Substitutions in an antibody Fv against a bacterial antitoxin

The binder covers a mostly helical surface, where acidic side chains lie beside hydrophobic ones, on a ribbon-helix-helix domain antitoxin from a Eubacteriales toxin-antitoxin system. All structures and outcomes here are computed predictions, and none comes from a binding experiment.

Target sequence: MVKDAYDMFFKNISMQFHDDSLVNALVEDAEELAKYGEKRVALENFLENVLANEVTISKEAVTLAEKAFSDAPNDYDIEIINELKKTDVT

Starting Fv: VH: QVQLQQSGAELVRPGTSVKVSCKASGYTFTNSIIEWIKQRPGQGLEWIGVIFQVLDLTNYNEKFRVKATLTADKSSSTAYMQLSSLTSDDSAVYFCARYLSFYWGQGTLVTVSA VL: DIVMTQAAPSVPVTPGESVSISCRSSKSLLHSNGYSSLFWFLQRPGQSPQVLIYRGSLRFSGVPDRFSGSGSGTAFTLRISRVEAEDVGVYYCMQSLDPQKTFGSGTRLEIK

Predicted starting complex, target first:
Amino acid sequence: MVKDAYDMFFKNISMQFHDDSLVNALVEDAEELAKYGEKRVALENFLENVLANEVTISKEAVTLAEKAFSDAPNDYDIEIINELKKTDVT
Amino acid sequence: QVQLQQSGAELVRPGTSVKVSCKASGYTFTNSIIEWIKQRPGQGLEWIGVIFQVLDLTNYNEKFRVKATLTADKSSSTAYMQLSSLTSDDSAVYFCARYLSFYWGQGTLVTVSA
Amino acid sequence: DIVMTQAAPSVPVTPGESVSISCRSSKSLLHSNGYSSLFWFLQRPGQSPQVLIYRGSLRFSGVPDRFSGSGSGTAFTLRISRVEAEDVGVYYCMQSLDPQKTFGSGTRLEIK
Repeated sequence: MVKDAYDMFFKNISMQFHDDSLVNALVEDAEELAKYGEKRVALENFLENVLANEVTISKEAVTLAEKAFSDAPNDYDIEIINELKKTDVT
Repeated sequence: QVQLQQSGAELVRPGTSVKVSCKASGYTFTNSIIEWIKQRPGQGLEWIGVIFQVLDLTNYNEKFRVKATLTADKSSSTAYMQLSSLTSDDSAVYFCARYLSFYWGQGTLVTVSA
Repeated sequence: DIVMTQAAPSVPVTPGESVSISCRSSKSLLHSNGYSSLFWFLQRPGQSPQVLIYRGSLRFSGVPDRFSGSGSGTAFTLRISRVEAEDVGVYYCMQSLDPQKTFGSGTRLEIK
């Protein structure tokens, strides 16, 4: 395994939002969860807050998040991804 | 804007318990991480512990493992800290914080008085 | 636990001048992301702590550029240039590398 889609996702986010205090707080929350081995929950928590705060993340970031969930698909994560994809329509 | 609103000051007797609340607003509380910090008058900051709501997991500073109990209620976006068997050493301001760095509650003064 | 040491309990400064506040950790705070897991907070009298610096050197949004963080490994410095009256308060460092978060004892900035 060369790279983790999870790691690439948060690298993408950090580069885009390096000066955004809310997004930086959400990234730190994800890193805290990851310290307990809970990267899937960390990504779910991050994306829920992105949606709730109407933060627009790049299409590349959405694709990376979808790839990160792809090893163990569930309805909850699919719904999150589908909601993120709607931000490009409006 | 993200805000953490804590419950009001408490004046309590030794040997009793107190429960401090911390209500989040301005974003979704789902899967939230809330940390708690103690500051005695004129003293520095002590990390009490953290609650990860979605993991049903808490992690405590060993100094506080028996003293403090952290809980959360997803439906009300509220985290709680209960302090048990209160003594004068428990008199302090208690802060909740989301990841300590970015969003702090206003603090709750707890005074333990005989 | 990682011990955080702020050797100076207070630092006097003349308004308009610069000051440095030091913090040391008992082990390296270098994270695999290339940053040090170190925060600087200011607590003004009667207020909650507020973040100034995270990841050792990154300013939080809205923090003036006269605040800067530097250092790596186990030795860290917060520099405040052109000190103003509203900078008065207690400055804390904190490590976040270990899940058991620990703070320095604080350094009070005093205007001469």

HC and LC mark the binder's heavy and light chains, and residues without either label belong to the target. Numbering runs sequentially along each chain and follows no antibody scheme. Each mutant is made from, and compared with, the best design so far, called the incumbent.

In the starting model, HC CDR2 lies over E32, L33, Y36, E38 and V41, while HC CDR3 meets A25 and E28. The light chain reaches S21, N24, K35 and Y36, with salt bridges from LC R55 to E28 and from LC K101 to E32.

1. Q: What does HC F52K + HC L55I + HC Y99L do?

A: Predicted binding is weaker. In the incumbent, HC F52 rests against E32, L33 and Y36, HC L55 covers L33, E38 and V41, and HC Y99 grazes D29. The mutant cannot be placed reliably, so its contacts are unknown. A charge beside L33 may be costly, but no substitution is tested alone.

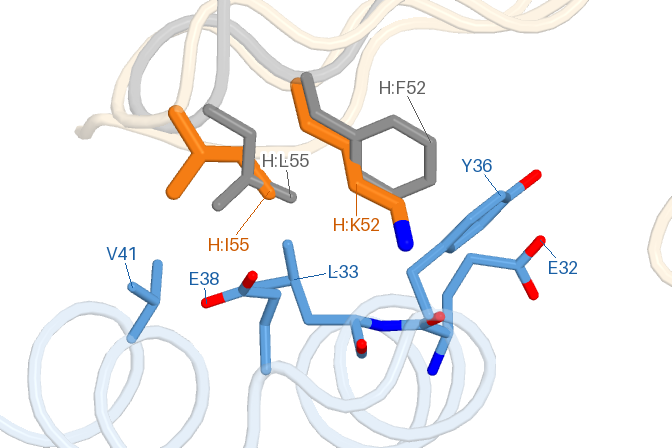
HC F52K + HC L55I overlaid on the earlier pose near E32, L33, Y36 and V41, with old side chains gray, new ones orange and target residues blue. Only one of the repeated predictions is pictured each time, with dashes for its possible hydrogen bonds; the text counts only contacts that most of the models share.

2. Q: How does LC Y54S + LC S96E fare?

A: It is expected to be a weaker binder. Framework residue LC Y54 hydrogen-bonds to N24, and LC S96 in CDR3 to K35. No dependable pose emerges for the mutant. Serine may fall short of N24, and glutamate may be repelled by the acids around K35.

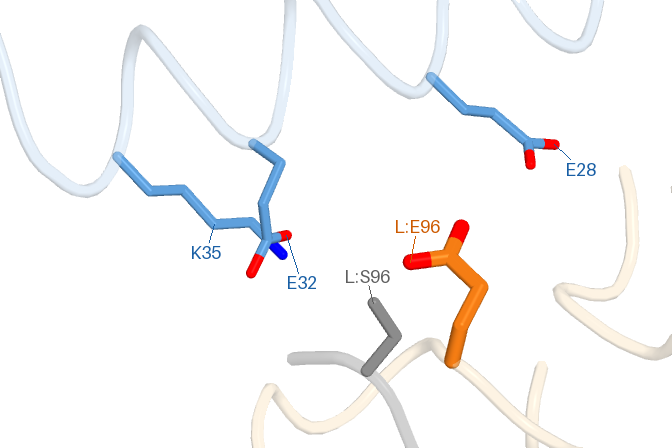
LC S96E with E28, E32 and K35.

3. Q: What follows from HC F52G + LC S61A + LC D98G?

A: The result is a predicted loss. Glycine removes the HC ring that meets E32, L33 and Y36, a plausible cause. LC S61, which touches S21, changes too, as does LC D98, which has no steady partner. The new binding geometry is uncertain.

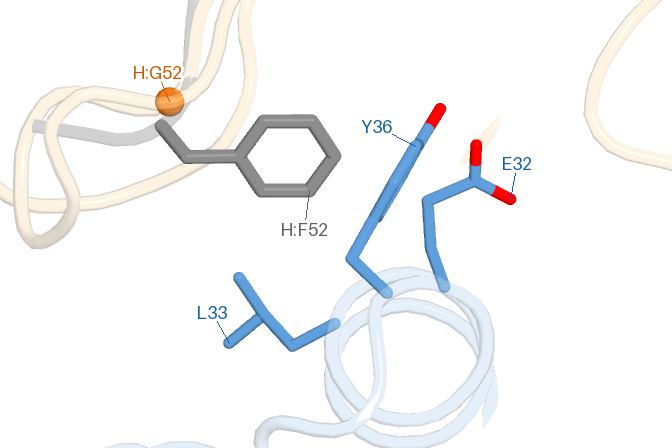
HC F52G with E32, L33 and Y36.

4. Q: How does HC T28N + HC F102L compare with the incumbent?

A: Its predicted binding is weaker. HC T28 in CDR1 only brushes N49 and A52, whereas HC F102 in CDR3 lies against A25 and E28. Leucine may cover that patch less well than a flat ring, though there is no trustworthy pose to check.

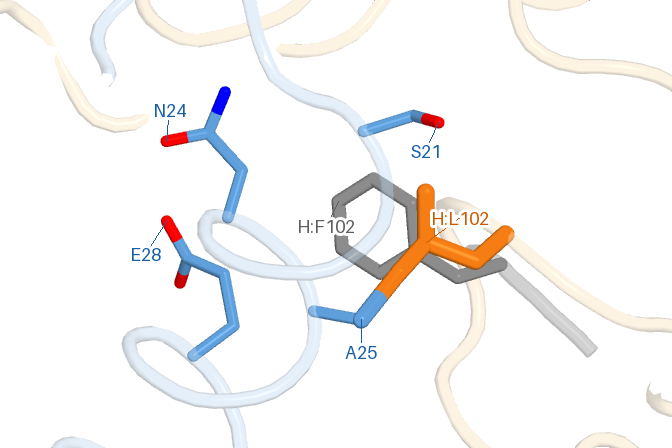
HC F102L with S21, N24, A25 and E28.

5. Q: What is the effect of HC T30V + HC L55V?

A: The pair brings a predicted loss. HC T30 sits at the fringe, near E48 and N49, while HC L55 reaches L33, E38 and V41. The shorter valine may not span that gap, but the mutant's placement is unresolved.

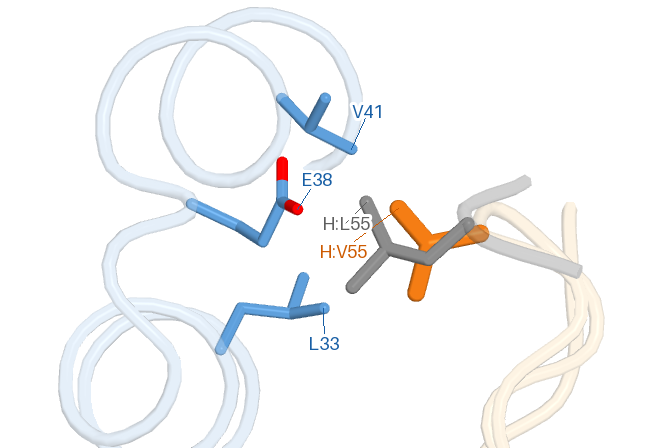
HC L55V with L33, E38 and V41.

6. Q: What happens with HC T28N + HC L57G + HC Y99L?

A: A weaker binder is expected. HC T28 and HC Y99 make only glancing contacts, while HC L57 leans on Y36. Removing that hydrophobic side chain is a possible cause, although the new contacts cannot be read with confidence.

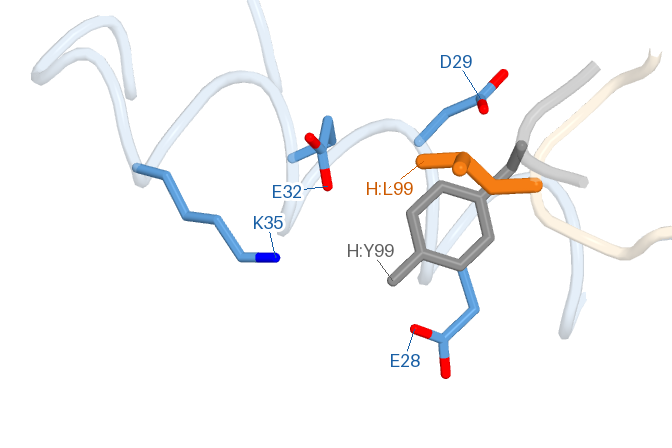
HC Y99L overlaid on the earlier pose, with E28, D29, E32 and K35.

7. Q: How does HC Y27Q + HC F102K turn out?

A: Predicted binding is weaker. HC Y27 skims N49 and N53, and HC F102 covers A25 and E28. Lysine could in principle pair with E28, yet the mutant finds no convincing pose, perhaps because this spot needs a broad nonpolar face.

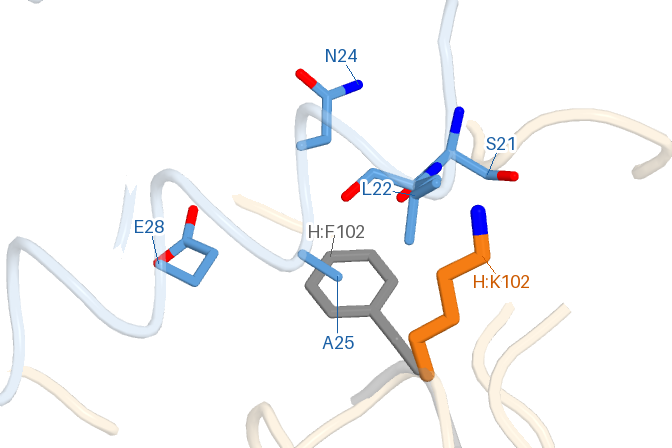
HC F102K overlaid on the earlier pose, with S21, N24, A25 and E28.

8. Q: What does HC L55N + HC Y99R do?

A: It gives a predicted loss. A polar amide replaces the leucine beside L33 and V41, and arginine replaces the tyrosine near D29. The model is too uncertain to show whether a salt bridge forms. Adding positive charge against this acidic surface is not enough in this pairing.

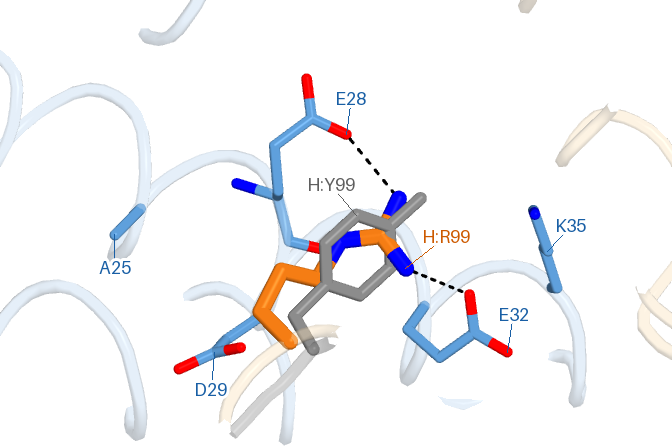
HC Y99R with A25, E28, D29 and E32.

9. Q: How does HC L100S + LC P99F fare?

A: Predicted binding is stronger, and this mutant becomes the incumbent. HC L100 has no steady partner, but the serine nestles against E28, hydrogen-bonds to its backbone and makes a backbone hydrogen bond with D29. LC F99 extends the proline's Y36 contact to K35. Nearby, LC D98 gains a backbone hydrogen bond to K35, LC S96 loses a hydrogen bond to it, and LC K101 is no longer close to its like charge. A small polar residue plausibly suits the acidic helix, but either CDR3 substitution could be responsible.

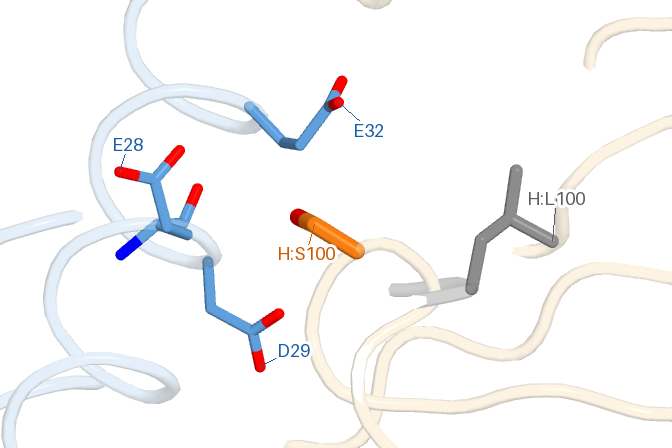
HC L100S with E28, D29 and E32, the old binder overlaid on the new pose.

10. Q: What follows from HC I33P + HC F52M + HC Y99L?

A: The result is a predicted gain, and all three are carried forward. HC P33 keeps the contacts with D29 and L33, and HC M52 those with E32, L33 and Y36. HC Y99, which in the incumbent now lies against L22, A25, L26 and D29, gives way to a leucine touching A25 and D29. HC S32 gains a hydrogen bond to D29, although HC E35 comes close to the like-charged E32. Slimmer side chains may let the loops settle better. HC Y99L also appears in mutants 1 and 6, so a losing combination does not condemn each member.

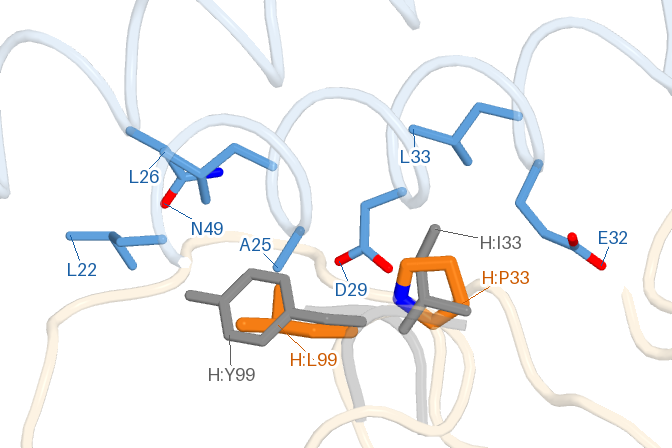
HC Y99L + HC I33P with L22, A25, L26, D29 and L33.

11. Q: What is the effect of HC T28N + LC F60Y?

A: It is expected to be a stronger binder and takes over as the incumbent. HC T28's backbone hydrogen bond to N53 gives way to a faint contact between HC N28 and N49. In CDR2, LC Y60 rests on S21 just as phenylalanine does. These contacts do not explain the gain.

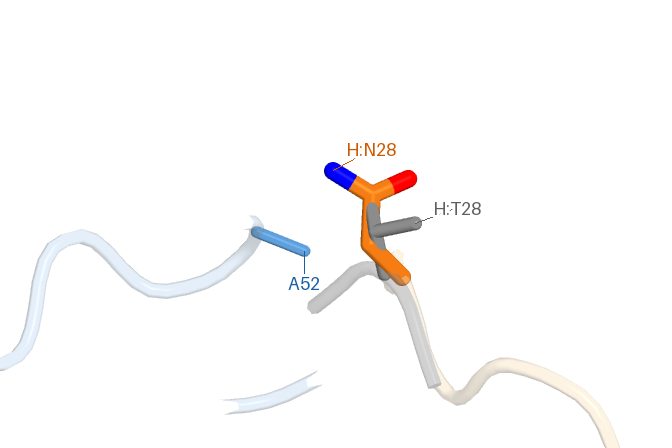
HC T28N with A52.

12. Q: What happens with HC V54N + HC S100V?

A: Predicted binding is weaker. HC V54 sits against V41, whereas asparagine only grazes L33, V41 and N45. HC V100 touches E28 and E32 but lacks the hydroxyl that now bonds to E32. HC R98 gains a salt bridge with D29, while some packing on D29, L33 and K35 is lost. Each site may have received the opposite polarity to the one it prefers.

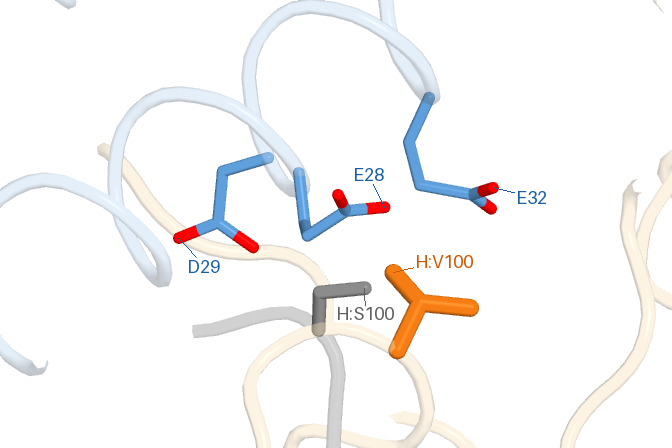
HC S100V with E28, D29 and E32.

13. Q: How does HC L57Q + HC F102N compare with the incumbent?

A: It shows a large predicted loss. HC Q57 hardly reaches Y36, the leucine's partner, and HC N102 gives up the ring's hold on A25 and E28. HC M52 and HC S100 also lose their links to E32. Polar amides seem poor replacements for these hydrophobic contacts, though their effects cannot be separated.

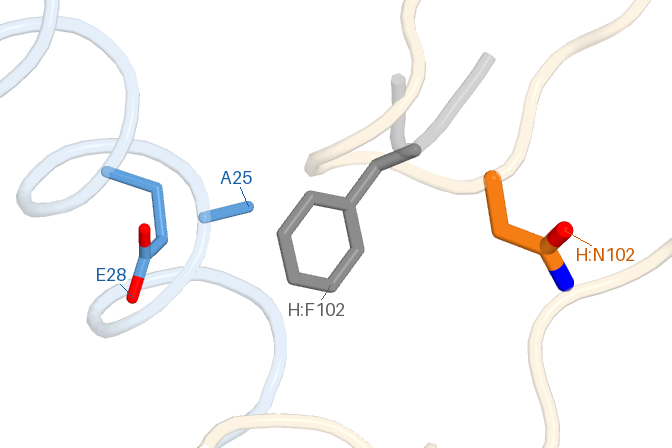
HC F102N with A25 and E28.

14. Q: What does HC M52F + LC S61N do?

A: A weaker binder is expected. The restored HC F52 meets E32, L33 and Y36 as methionine does, and LC N61 keeps the serine's backbone hydrogen bond to S21. HC P33 loses contact with L33, hinting that the rigid ring fits this context less well, but the contacts explain little.

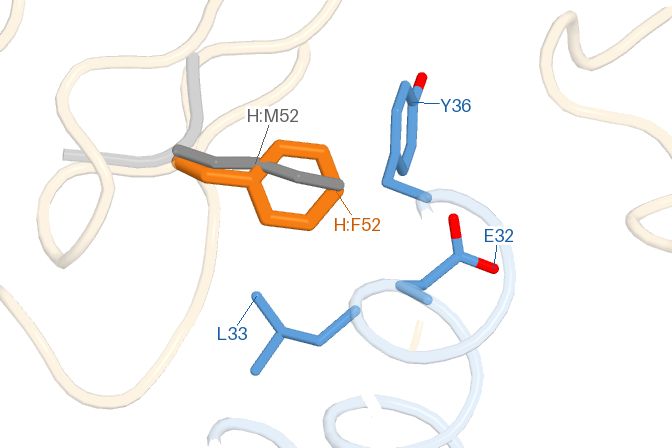
HC M52F with E32, L33 and Y36.

15. Q: How does HC Y27H + HC S32Y + LC Y54L turn out?

A: Predicted binding is much weaker. HC H27 loses a marginal contact with N53. HC Y32 trades the serine's hydrogen bond to D29 for packing there and a hydrogen bond to N49. LC L54 only brushes N24, where tyrosine bonds to it and covers S21. HC R98 and HC S101 gain polar contacts with D29, but these apparently cannot offset the losses, which include the bond from HC S100 to E32.

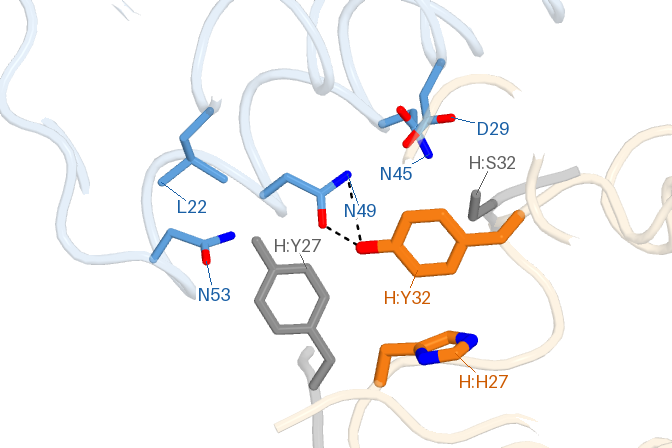
HC S32Y + HC Y27H with D29, N45, N49 and N53.

16. Q: What follows from HC P33G + LC Y54R + LC S61N?

A: The predicted loss is large. HC G33 gives up the proline's contact with L33. LC R54 leaves S21 and N24 for a salt bridge with E28, and LC N61 bonds to the backbone of D19 instead of to S21. The pose shifts, taking HC M52 off E32 and L33. The new polar contacts probably do not repay that disrupted packing.

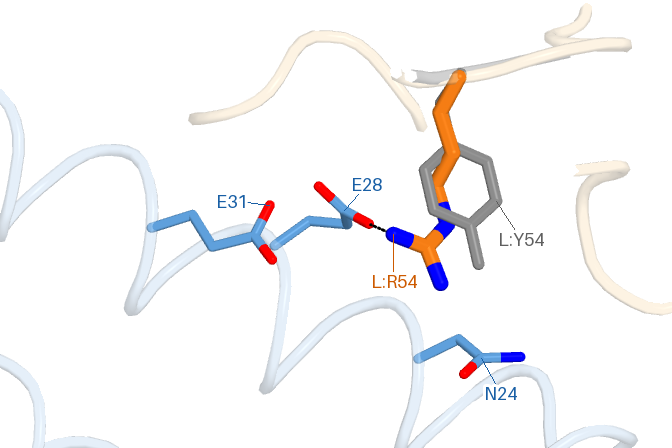
LC Y54R with N24, E28 and E31, the old binder overlaid on the new pose.

17. Q: How does HC V54Q + HC N59F fare?

A: It is expected to be a far weaker binder. HC Q54 retains little of the valine's contact with V41. HC F59 still lies against Y36 but cannot make the asparagine's hydrogen bond. Despite new contacts elsewhere, HC S32 loses D29, HC M52 loses E32 and HC L55 loses L33, suggesting a disturbance beyond the substituted sites.

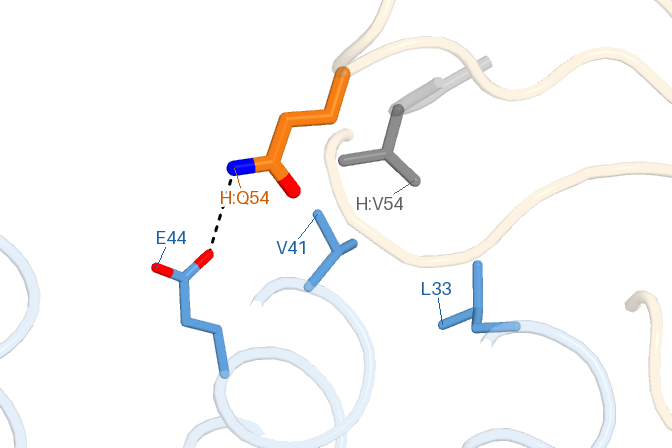
HC V54Q with L33, V41 and E44.

18. Q: What is the effect of LC Y35W + LC S61R?

A: Predicted binding is essentially unchanged, and the incumbent stays. LC Y35 in CDR1 skims S14 and H18, while tryptophan settles against V27. LC R61 keeps the backbone hydrogen bond to S21, which requires no particular side chain. An added contact need not bring a predicted gain.

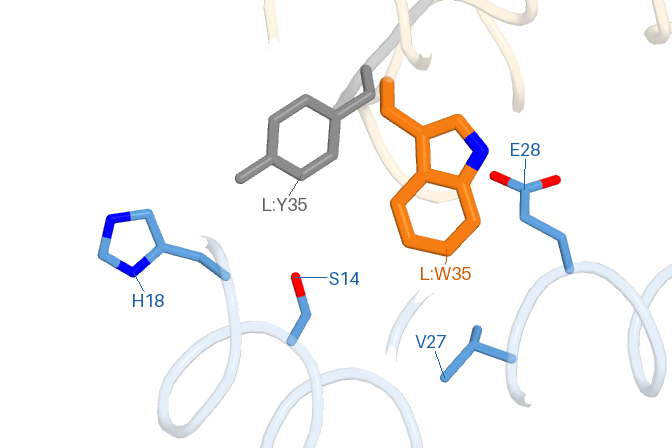
LC Y35W with S14, H18, V27 and E28.

The best design is mutant 11, which is expected to be a far stronger binder than the start. It carries HC T28N + HC I33P + HC F52M + HC Y99L + HC L100S + LC F60Y + LC P99F.

Final Fv: VH: QVQLQQSGAELVRPGTSVKVSCKASGYNFTNSPIEWIKQRPGQGLEWIGVIMQVLDLTNYNEKFRVKATLTADKSSSTAYMQLSSLTSDDSAVYFCARLSSFYWGQGTLVTVSA VL: DIVMTQAAPSVPVTPGESVSISCRSSKSLLHSNGYSSLFWFLQRPGQSPQVLIYRGSLRYSGVPDRFSGSGSGTAFTLRISRVEAEDVGVYYCMQSLDFQKTFGSGTRLEIK

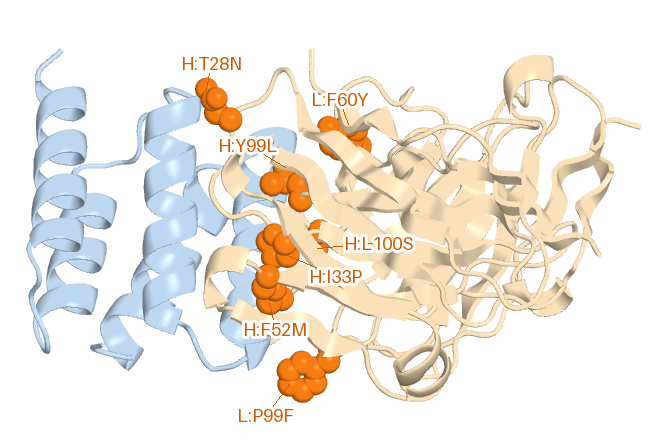
The final complex, with the target pale blue, the binder pale orange and side chains that differ from the start as orange spheres.

Because every mutant combines substitutions, the preferences of single positions are inferences. The predictions favor hydrophobic cover over L33, Y36 and V41, supplied by HC P33, HC M52, HC V54, HC L55, HC L57 and LC F99, with HC N59 hydrogen-bonding to Y36. Around A25, they favor leucine at HC 99 and an aromatic ring at HC 102. The acids D29 and E32 appear suited to the small hydroxyl side chains of HC S32 and HC S100. LC Y54 provides both a ring and a hydrogen bond at N24, while LC R55 and LC K101, never varied, keep their salt bridges to E28 and E32.

The predictions disfavor glycine or polar side chains at the hydrophobic positions, shortening HC L55, replacing the rings of HC F102 or LC Y54, and giving up the side-chain hydrogen bonds to D29, E32 and Y36. Acidic as this target is, they favor preserving close packing over trading it for extra positive charge.